# Mutating a minibinder against a putative pterin-4-alpha-carbinolamine dehydratase

The target is a putative bacterial pterin-4-alpha-carbinolamine dehydratase: MENKLLSSQEIQELRKSLPTWEEAEGKLVKRFKFTNFIEAFGFMTKIAIISESLSHHPEWTNIYSEVIIRLSTHDMGGITMLDYKLAKAIDAIKYE

The starting minibinder is: MKLKIDVPLPPEIRLLVELFAKAASKVDRGVTVTPGDPEKDPNSFILTLTDENGKKVMEMEGSSAKPPSFKMVPLPQ

Structure prediction before any mutation:
């Protein structure tokens, strides 16, 4: 069930394939830094489109060349498989 | 491409918004840009992604200040 809350143990297991994501305050969190604002905006554009295709959207904060992505499932009050799926999709974005 | 801009934008921000709208059109989404809250940030604007019926499906607040910024939180259910 993709929208069911994950236990801390389940999250720990799933995070083995997402070693650069942190868990903070019930969310999966990752910071991305780019050379400039254009690269950061291009990244956010790709995430927005991927999020629409998954019907699941992140929270983000962007200032200039940095983007902080925070994932959780608001209706469930925590992290679900949907958040994990979106995190994996975000990591697959090529931006070098 | 469905794009409606109801607020003045600096050329560099307008170009990025147009590119965003082009990407959105490939997944059948429209884009509307409206004024933000001038009491918080006189440079703010709201970028809204809409479905085929014009319903909001994503919304982010942008600022054309220096440095420029964007913030998104998921829409309420």
């Amino acid at each position: 069930m993709e929208n069911k809350l994950l236990s801390s143990q389940e999250i720990q297991e799933l995070r083995k394939s997402l070693p650069t994501w942190e868990e903070a305050e019930g969310k999966l969190v990752k910071r991305f830094k780019f050379t400039n604002f254009i690269e950061a905006f291009g990244f956010m554009t790709k995430i927005a489109i991927i999020s629409e295709s998954l019907s699941h959207h992140p929270e983000w904060t962007n200032i200039y060349s940095e983007v902080i992505i925070r994932l959780s499932t608001h209706d469930m009050g925590g992290i679900t498989m949907l958040d994990y799926k979106l995190a994996k999709a975000i990591d697959a974005i090529k931006y070098e | 491409m469905k794009l409606k801009i109801d607020v003045p934008l600096p050329p560099e921000i307008r170009l990025l918004v147009e590119l965003f709208a082009k990407a959105a059109s490939k997944v059948d989404r429209g884009v509307t840009v409206t004024p933000g809250d001038p009491e918080k940030d006189p440079n703010s604007f709201i970028l809204t992604l809409t479905d085929e019926n014009g319903k909001k499906v994503m919304e982010m607040e942008g600022s054309s200040a220096k440095p420029p910024s964007f913030k998104m939180v998921p829409l309420p259910q």

All structures and binding effects described here are predicted by computation, and none is measured.

## K71M and Q77M

Do K71M and Q77M together render the binder less effective at binding the target? Yes, far less effective, the prediction says. In the starting design, our baseline, the binder's strand residue K71 only grazes the target's W60, and its terminal Q77 only grazes the target's D75. Both mutations trade a polar side chain for a greasy one, and the design cannot be placed reliably on the target. Such faint contacts do not explain the loss, and the baseline stands.

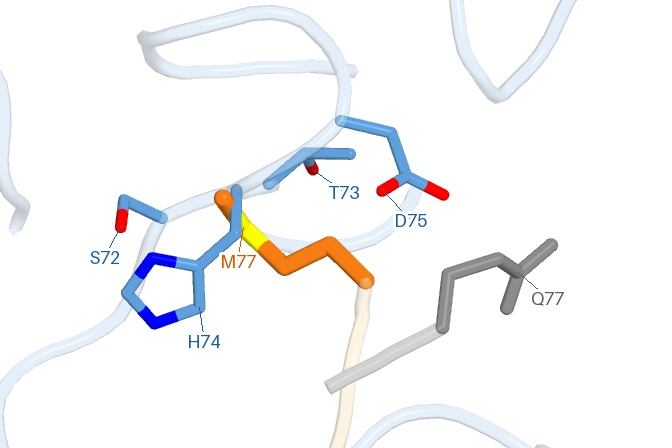
Q77M is laid onto the earlier design's pose near target residues S72, T73, H74 and D75, with the old side chain gray, the new one orange and the target's residues blue. The close-ups each come from a single predicted structure, whose polar contacts are dashed; the description keeps to bonds found in a majority of the models.

## R29S

Would R29S help or hurt the interaction with the target? It is predicted to hurt badly. From a binder loop, R29 forms a salt bridge with E52 on a target helix. Serine has neither the charge nor the reach of arginine, and no dependable binding mode emerges. The likely cause is the loss of that charge pair, so R29 stays.

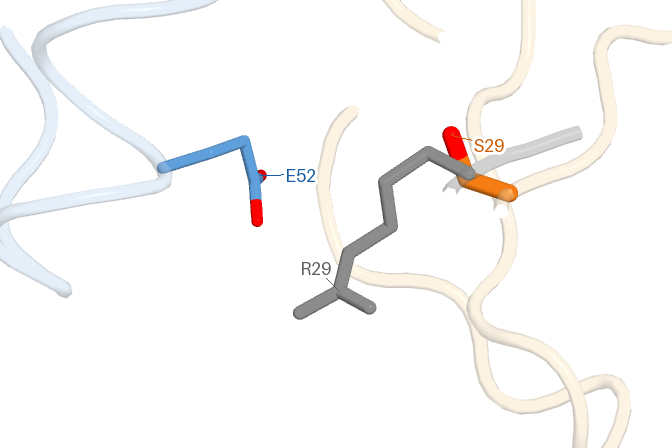
R29S is overlaid on the earlier design's pose beside the target's E52.

## K71L

What happens to affinity for the target when K71L is introduced into the binder? Predicted affinity rises. Where lysine brushes the target's W60, leucine brushes both W60 and T61. A compact, uncharged side chain may sit more comfortably beside this target strand, though the contacts are too light to settle the reason. Evidently lysine is dispensable, so its removal is unlikely to be the whole story behind the K71M and Q77M result. K71L joins the baseline.

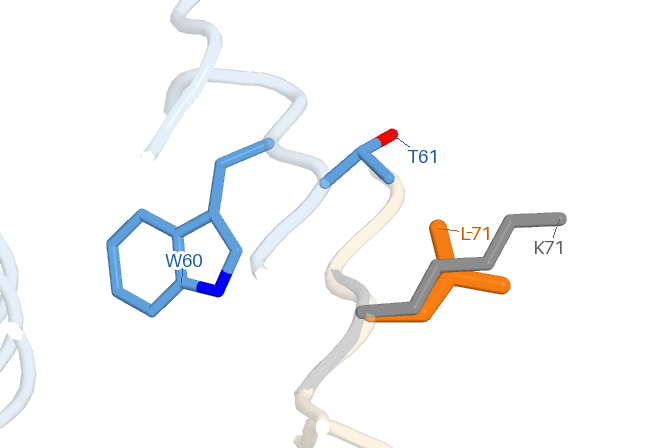
K71L is shown with the target's W60 and T61.

## A24F and S69P

Is the combination of A24F and S69P favourable or unfavourable for binding? It is strongly unfavourable in the model, which finds no convincing complex. In the baseline, A24 on the binder's helix lies just within reach of the target's I49, while S69 in a binder strand rests against the target's I63. Phenylalanine could crowd the first site, and proline, with its restricted backbone, could distort the strand. Either might be responsible, and neither is kept.

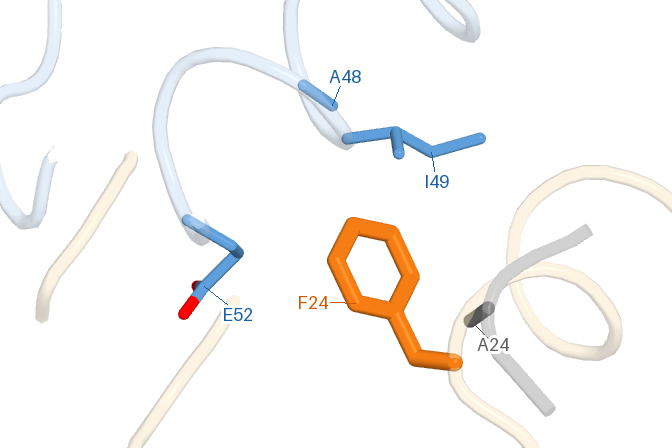
A24F is shown with the target's A48, I49 and E52.

## I13M and V17I

Relative to the baseline, would I13M and V17I be expected to raise or lower binding? Raise it, most likely, and by a wide margin. Both lie on the binder's helix. I13 only skims the target's F37, whereas the longer, flexible methionine settles against it. V17 makes no consistent contact, whereas isoleucine just reaches the target's F41. Together they probably cover more of this exposed aromatic patch, though we cannot divide the credit. Both enter the baseline.

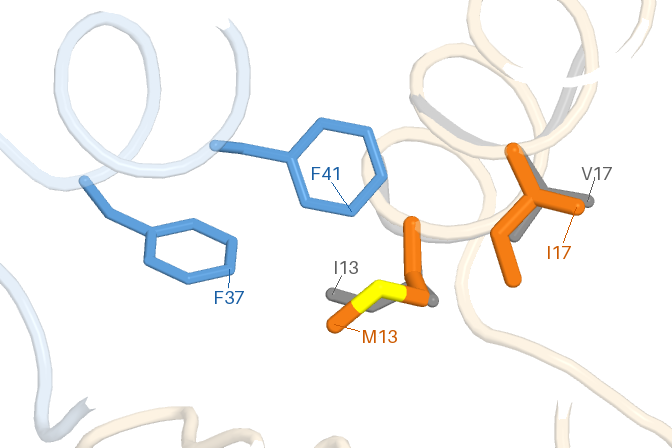
I13M and V17I are shown with the target's F37 and F41.

## M72V

Does M72V weaken the binder's hold on the target? Yes, severely, according to the prediction. The binder's M72 lies against the target's P58 and W60, and its backbone hydrogen-bonds to that of W60, as paired strands do. Valine generally suits a strand, yet this design has no well-defined place on the target. Its short, branched side chain may fail to fill the space methionine occupies. The baseline keeps M72.

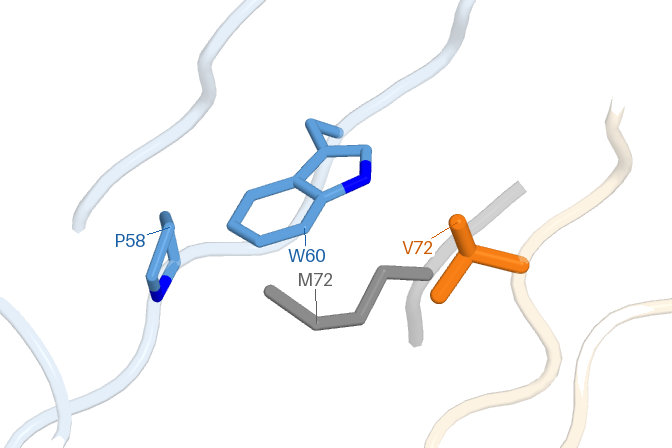
M72V is shown with the target's P58 and W60.

## M72Y

Would a larger residue at the same position, M72Y, help or hurt? It is computed to hurt a great deal. Tyrosine offers plenty of surface for the target's P58 and W60, but its ring cannot bend as methionine does, and the modelled complex becomes uncertain. With both a smaller and a larger residue faring poorly, shape seems to matter more than bulk. The mutation is dropped.

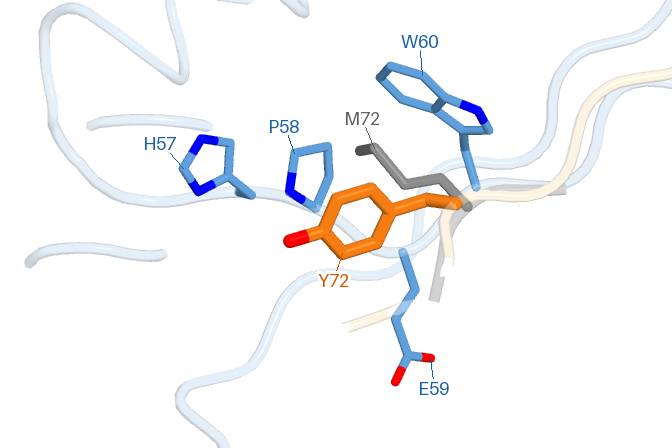
M72Y is shown with the target's H57, P58, E59 and W60.

## F70S

What becomes of affinity when the binder receives F70S? Predicted affinity falls steeply. The binder's F70 nestles among the target's F37, F41 and M44, while its backbone hydrogen-bonds with the target's N62. It thus ties the strand pairing to the hydrophobic patch. Small, polar serine would presumably leave a hollow there, and no trustworthy arrangement of the two proteins is found. F70 remains.

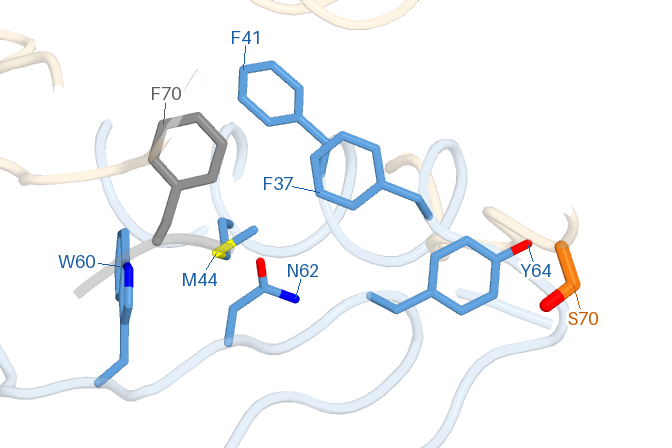
F70S is superimposed on the earlier design's pose among the target's F37, F41, M44, W60, N62 and Y64.

## M72I

Is M72I favourable or unfavourable for binding? The prediction is heavily unfavourable, again without a reliable complex. Isoleucine is hydrophobic and close to methionine in size, but it branches right next to the backbone. Taken with valine and tyrosine, this suggests that the space by the target's P58 and W60 suits a slender, flexible chain. The baseline is unchanged.

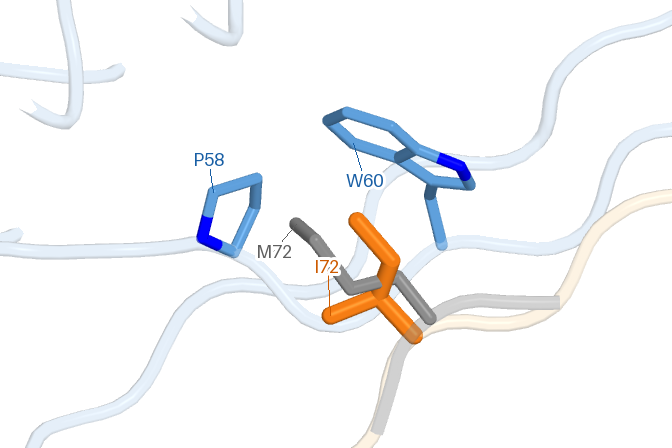
M72I is shown with the target's P58 and W60.

## A23L

Should we expect A23L to raise or lower binding relative to the baseline? Lower it, most likely, and sharply. A23 on the binder's helix sits against the target's I49. Leucine still touches the target, but at T45, a helical turn away, and the I49 contact is gone. Alanine probably lets the helices approach closely, while leucine has to find room elsewhere. A23 is retained.

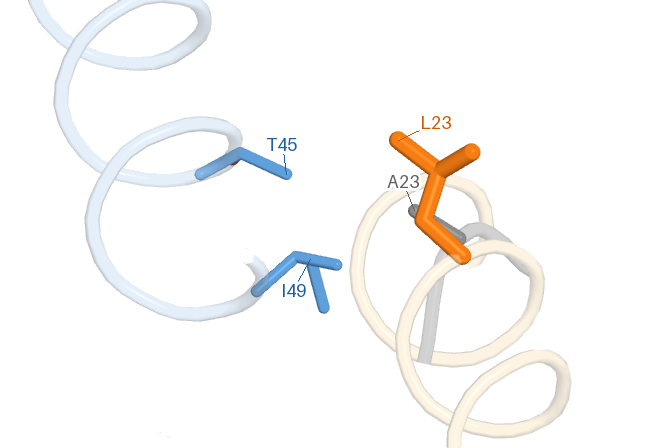
A23L is shown with the target's T45 and I49.

## F20L

Does F20L make the binder less effective? Yes, it is predicted to be much less effective. From the binder's helix, F20 spans the target's F41, T45 and A48. Leucine preserves the hydrophobic character but lacks the broad, flat ring, and the design loses any clear docking position. Covering this stretch of target helix appears to take more than greasiness, so F20 stays.

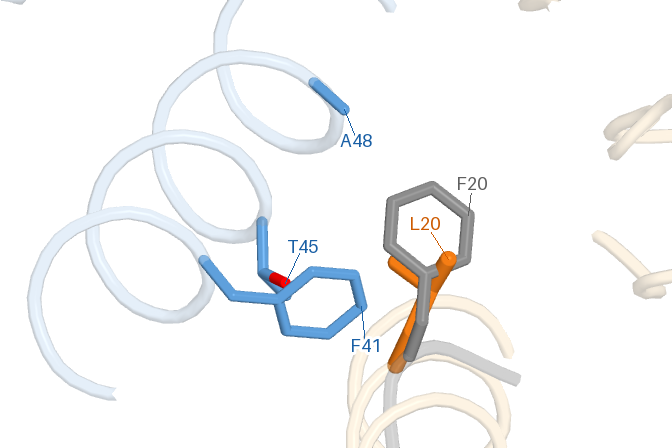
F20L is shown with the target's F41, T45 and A48.

## L49F and P74N

Would L49F with P74N help or hurt the interaction? The pair is expected to hurt considerably. The binder's strand residue L49 leans on the target's E52, and its loop residue P74 meets the target's E59 and H74. Phenylalanine might crowd the area around E52, while asparagine might loosen a loop that proline stiffens. With no credible complex to inspect, we cannot separate these possibilities. Neither mutation is carried forward.

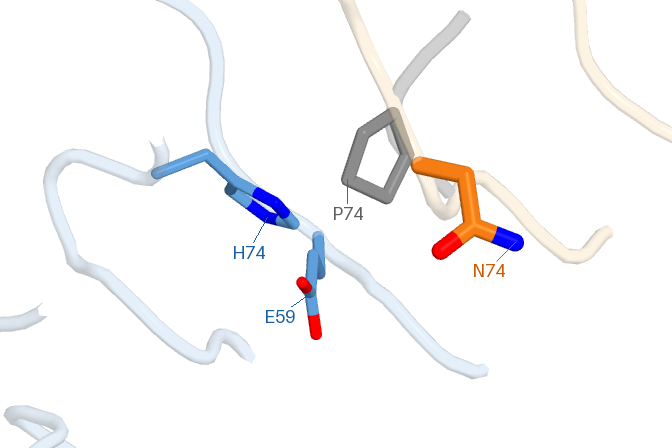
P74N is shown with the target's E59 and H74.

## A23L and P68S

What happens to affinity when A23L is paired with P68S? Computed affinity drops far below the baseline's, and the binder's placement is uncertain. Besides A23's contact with the target's I49, this design puts the binder's loop residue P68 at stake. That proline fits against the target's F37 and Y64 and shares a backbone hydrogen bond with Y64. Serine offers less nonpolar surface and less rigidity, but A23L is already very costly alone, so P68S cannot be judged separately. Both are set aside.

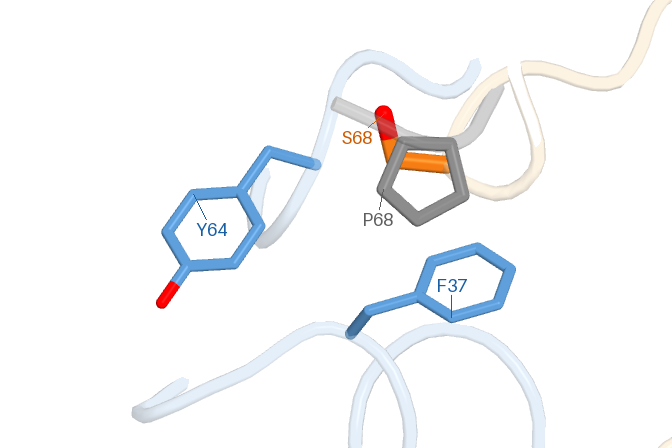
P68S is shown with the target's F37 and Y64.

## L16Y

Is L16Y favourable or unfavourable for binding? It is very unfavourable by prediction. L16 on the binder's helix tucks against the target's F37 and F41. An aromatic partner might seem natural there, but tyrosine is larger and brings a hydroxyl that is costly to bury. The model cannot settle on a complex, perhaps because this space is already snug around leucine. L16 stays in the baseline.

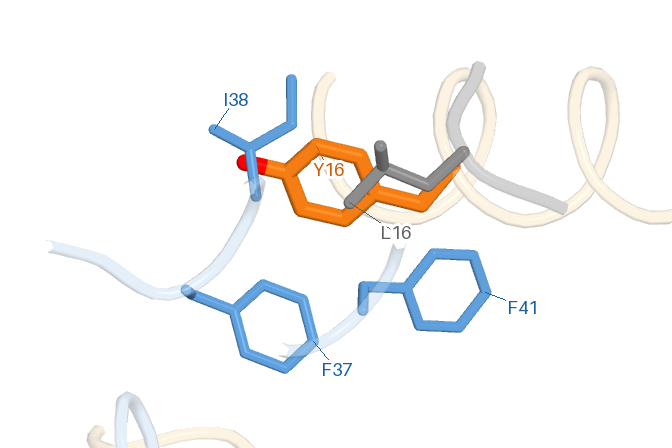
L16Y is shown with the target's F37, I38 and F41.

## L16M and A24S

Would L16M with A24S be expected to raise or lower binding? Lower it, most likely, and greatly. Both are modest changes to the binder's helix. Methionine replaces leucine's branched shape against the target's F37 and F41, and serine adds a hydroxyl where alanine grazes the target's I49. No secure binding mode results. A poorer fit or a less stable helix could explain this, but neither mutation is tested alone. The baseline holds.

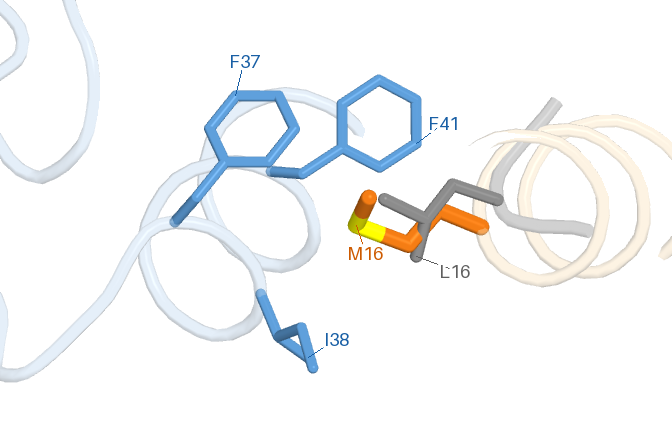
L16M is shown with the target's F37, I38 and F41.

## V57T

Does V57T render the binder less effective at binding? No, it is predicted to be more effective. In a binder strand, V57 presents a nonpolar side chain to the target's charged E52. Threonine has nearly the same shape but carries a hydroxyl, and it hydrogen-bonds to E52. A backbone hydrogen bond to the target's H57 also appears. Nearby, the binder's M58 gains contact with the target's W60, and its M72 and P74 with the target's H57. Giving the glutamate a polar partner plausibly helps this whole edge settle. V57T becomes part of the baseline.

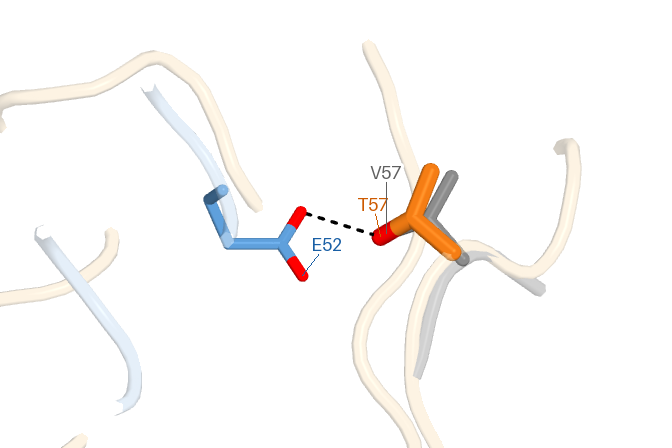
V57T is shown with the target's E52.

## T57R and F70L

Would T57R together with F70L help or hurt? It would hurt, the model indicates. Arginine forms a salt bridge with the target's E52, but threonine's hydrogen bonds to E52 and the target's H57 disappear, and the binder's R29 no longer nestles against E52. L70 keeps the backbone bonds with the target's N62 and touches F41, M44 and N62, but loses F37.

Elsewhere, the binder's E12 and L16 reach the target's I38, while its M58 loses the target's W60 and its M72 loses the target's H57. The new salt bridge apparently does not repay these losses, although either mutation could be driving the result. Neither is adopted.

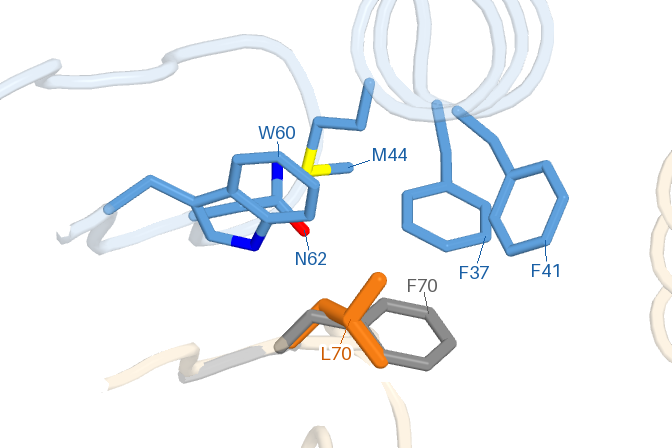
F70L is shown with the target's F37, F41, M44, W60 and N62.

## F70M

What does F70M do to affinity for the target? Predicted affinity falls a long way. Methionine preserves the backbone bonds with the target's N62 and touches F37, M44 and N62, but gives up F41. The binder's L16, F20 and M58 gain contact with the target's I38, I49 and E52, respectively, while M58 again loses W60 and M72 loses H57. Of the residues modelled in place at position 70, only phenylalanine engages F37 and F41 together, which may be why it fares best. The baseline keeps it.

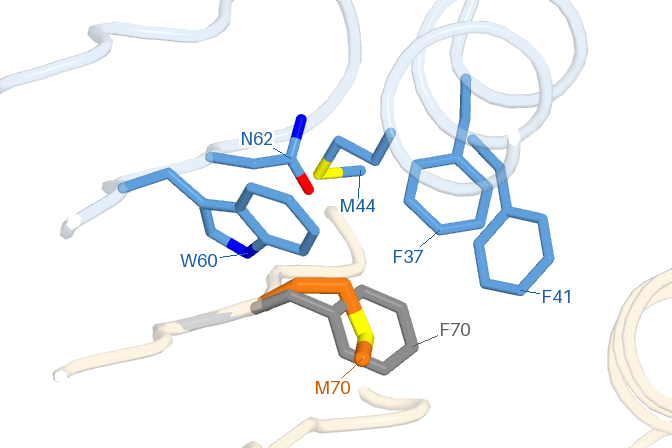
F70M is shown with the target's F37, F41, M44, W60 and N62.

## The design with I13M, V17I, V57T and K71L

Which design comes out best overall? It is the one carrying I13M, V17I, V57T and K71L, predicted to bind far better than the starting design, with a confidently modelled interface.

Its sequence is: MKLKIDVPLPPEMRLLIELFAKAASKVDRGVTVTPGDPEKDPNSFILTLTDENGKKTMEMEGSSAKPPSFLMVPLPQ

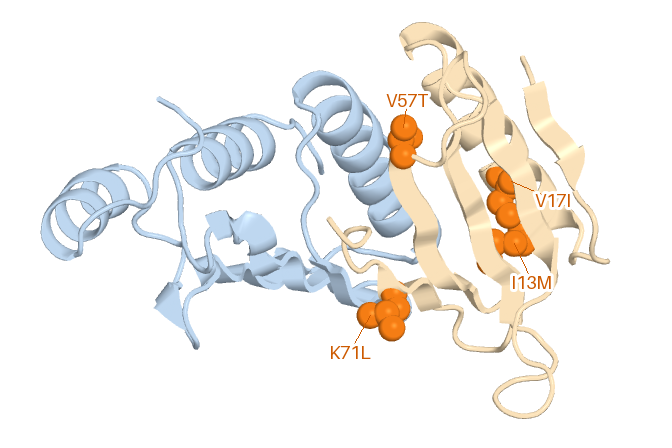
The whole final complex is shown with the target pale blue, the binder pale orange and the side chains that differ from the start as orange spheres.

So what does this target want from a binder? The predictions favor hydrophobic cover for the target's F37, F41 and M44, provided by the binder's M13, L16 and F70, with I17 at the margin. Along the same target helix, they favor an aromatic ring at binder position 20 and a small alanine at 23, which shares the target's I49 with V27.

They also favor backbone pairing from the binder's P68, F70 and M72 to the target's Y64, N62 and W60, with leucine at binder position 71 and flexible methionine at 72. For the target's E52, the preferred partners are a positive charge from the binder's R29 and a hydrogen bond from its T57.

The predictions argue against replacing the binder's rings at 20 and 70 with smaller or more flexible side chains, adding bulk at 16 or 23, placing branched or aromatic residues at 72, and removing the arginine at 29. The predicted gains come from modest changes where contact is weak or chemically mismatched, with the close-fitting core left intact.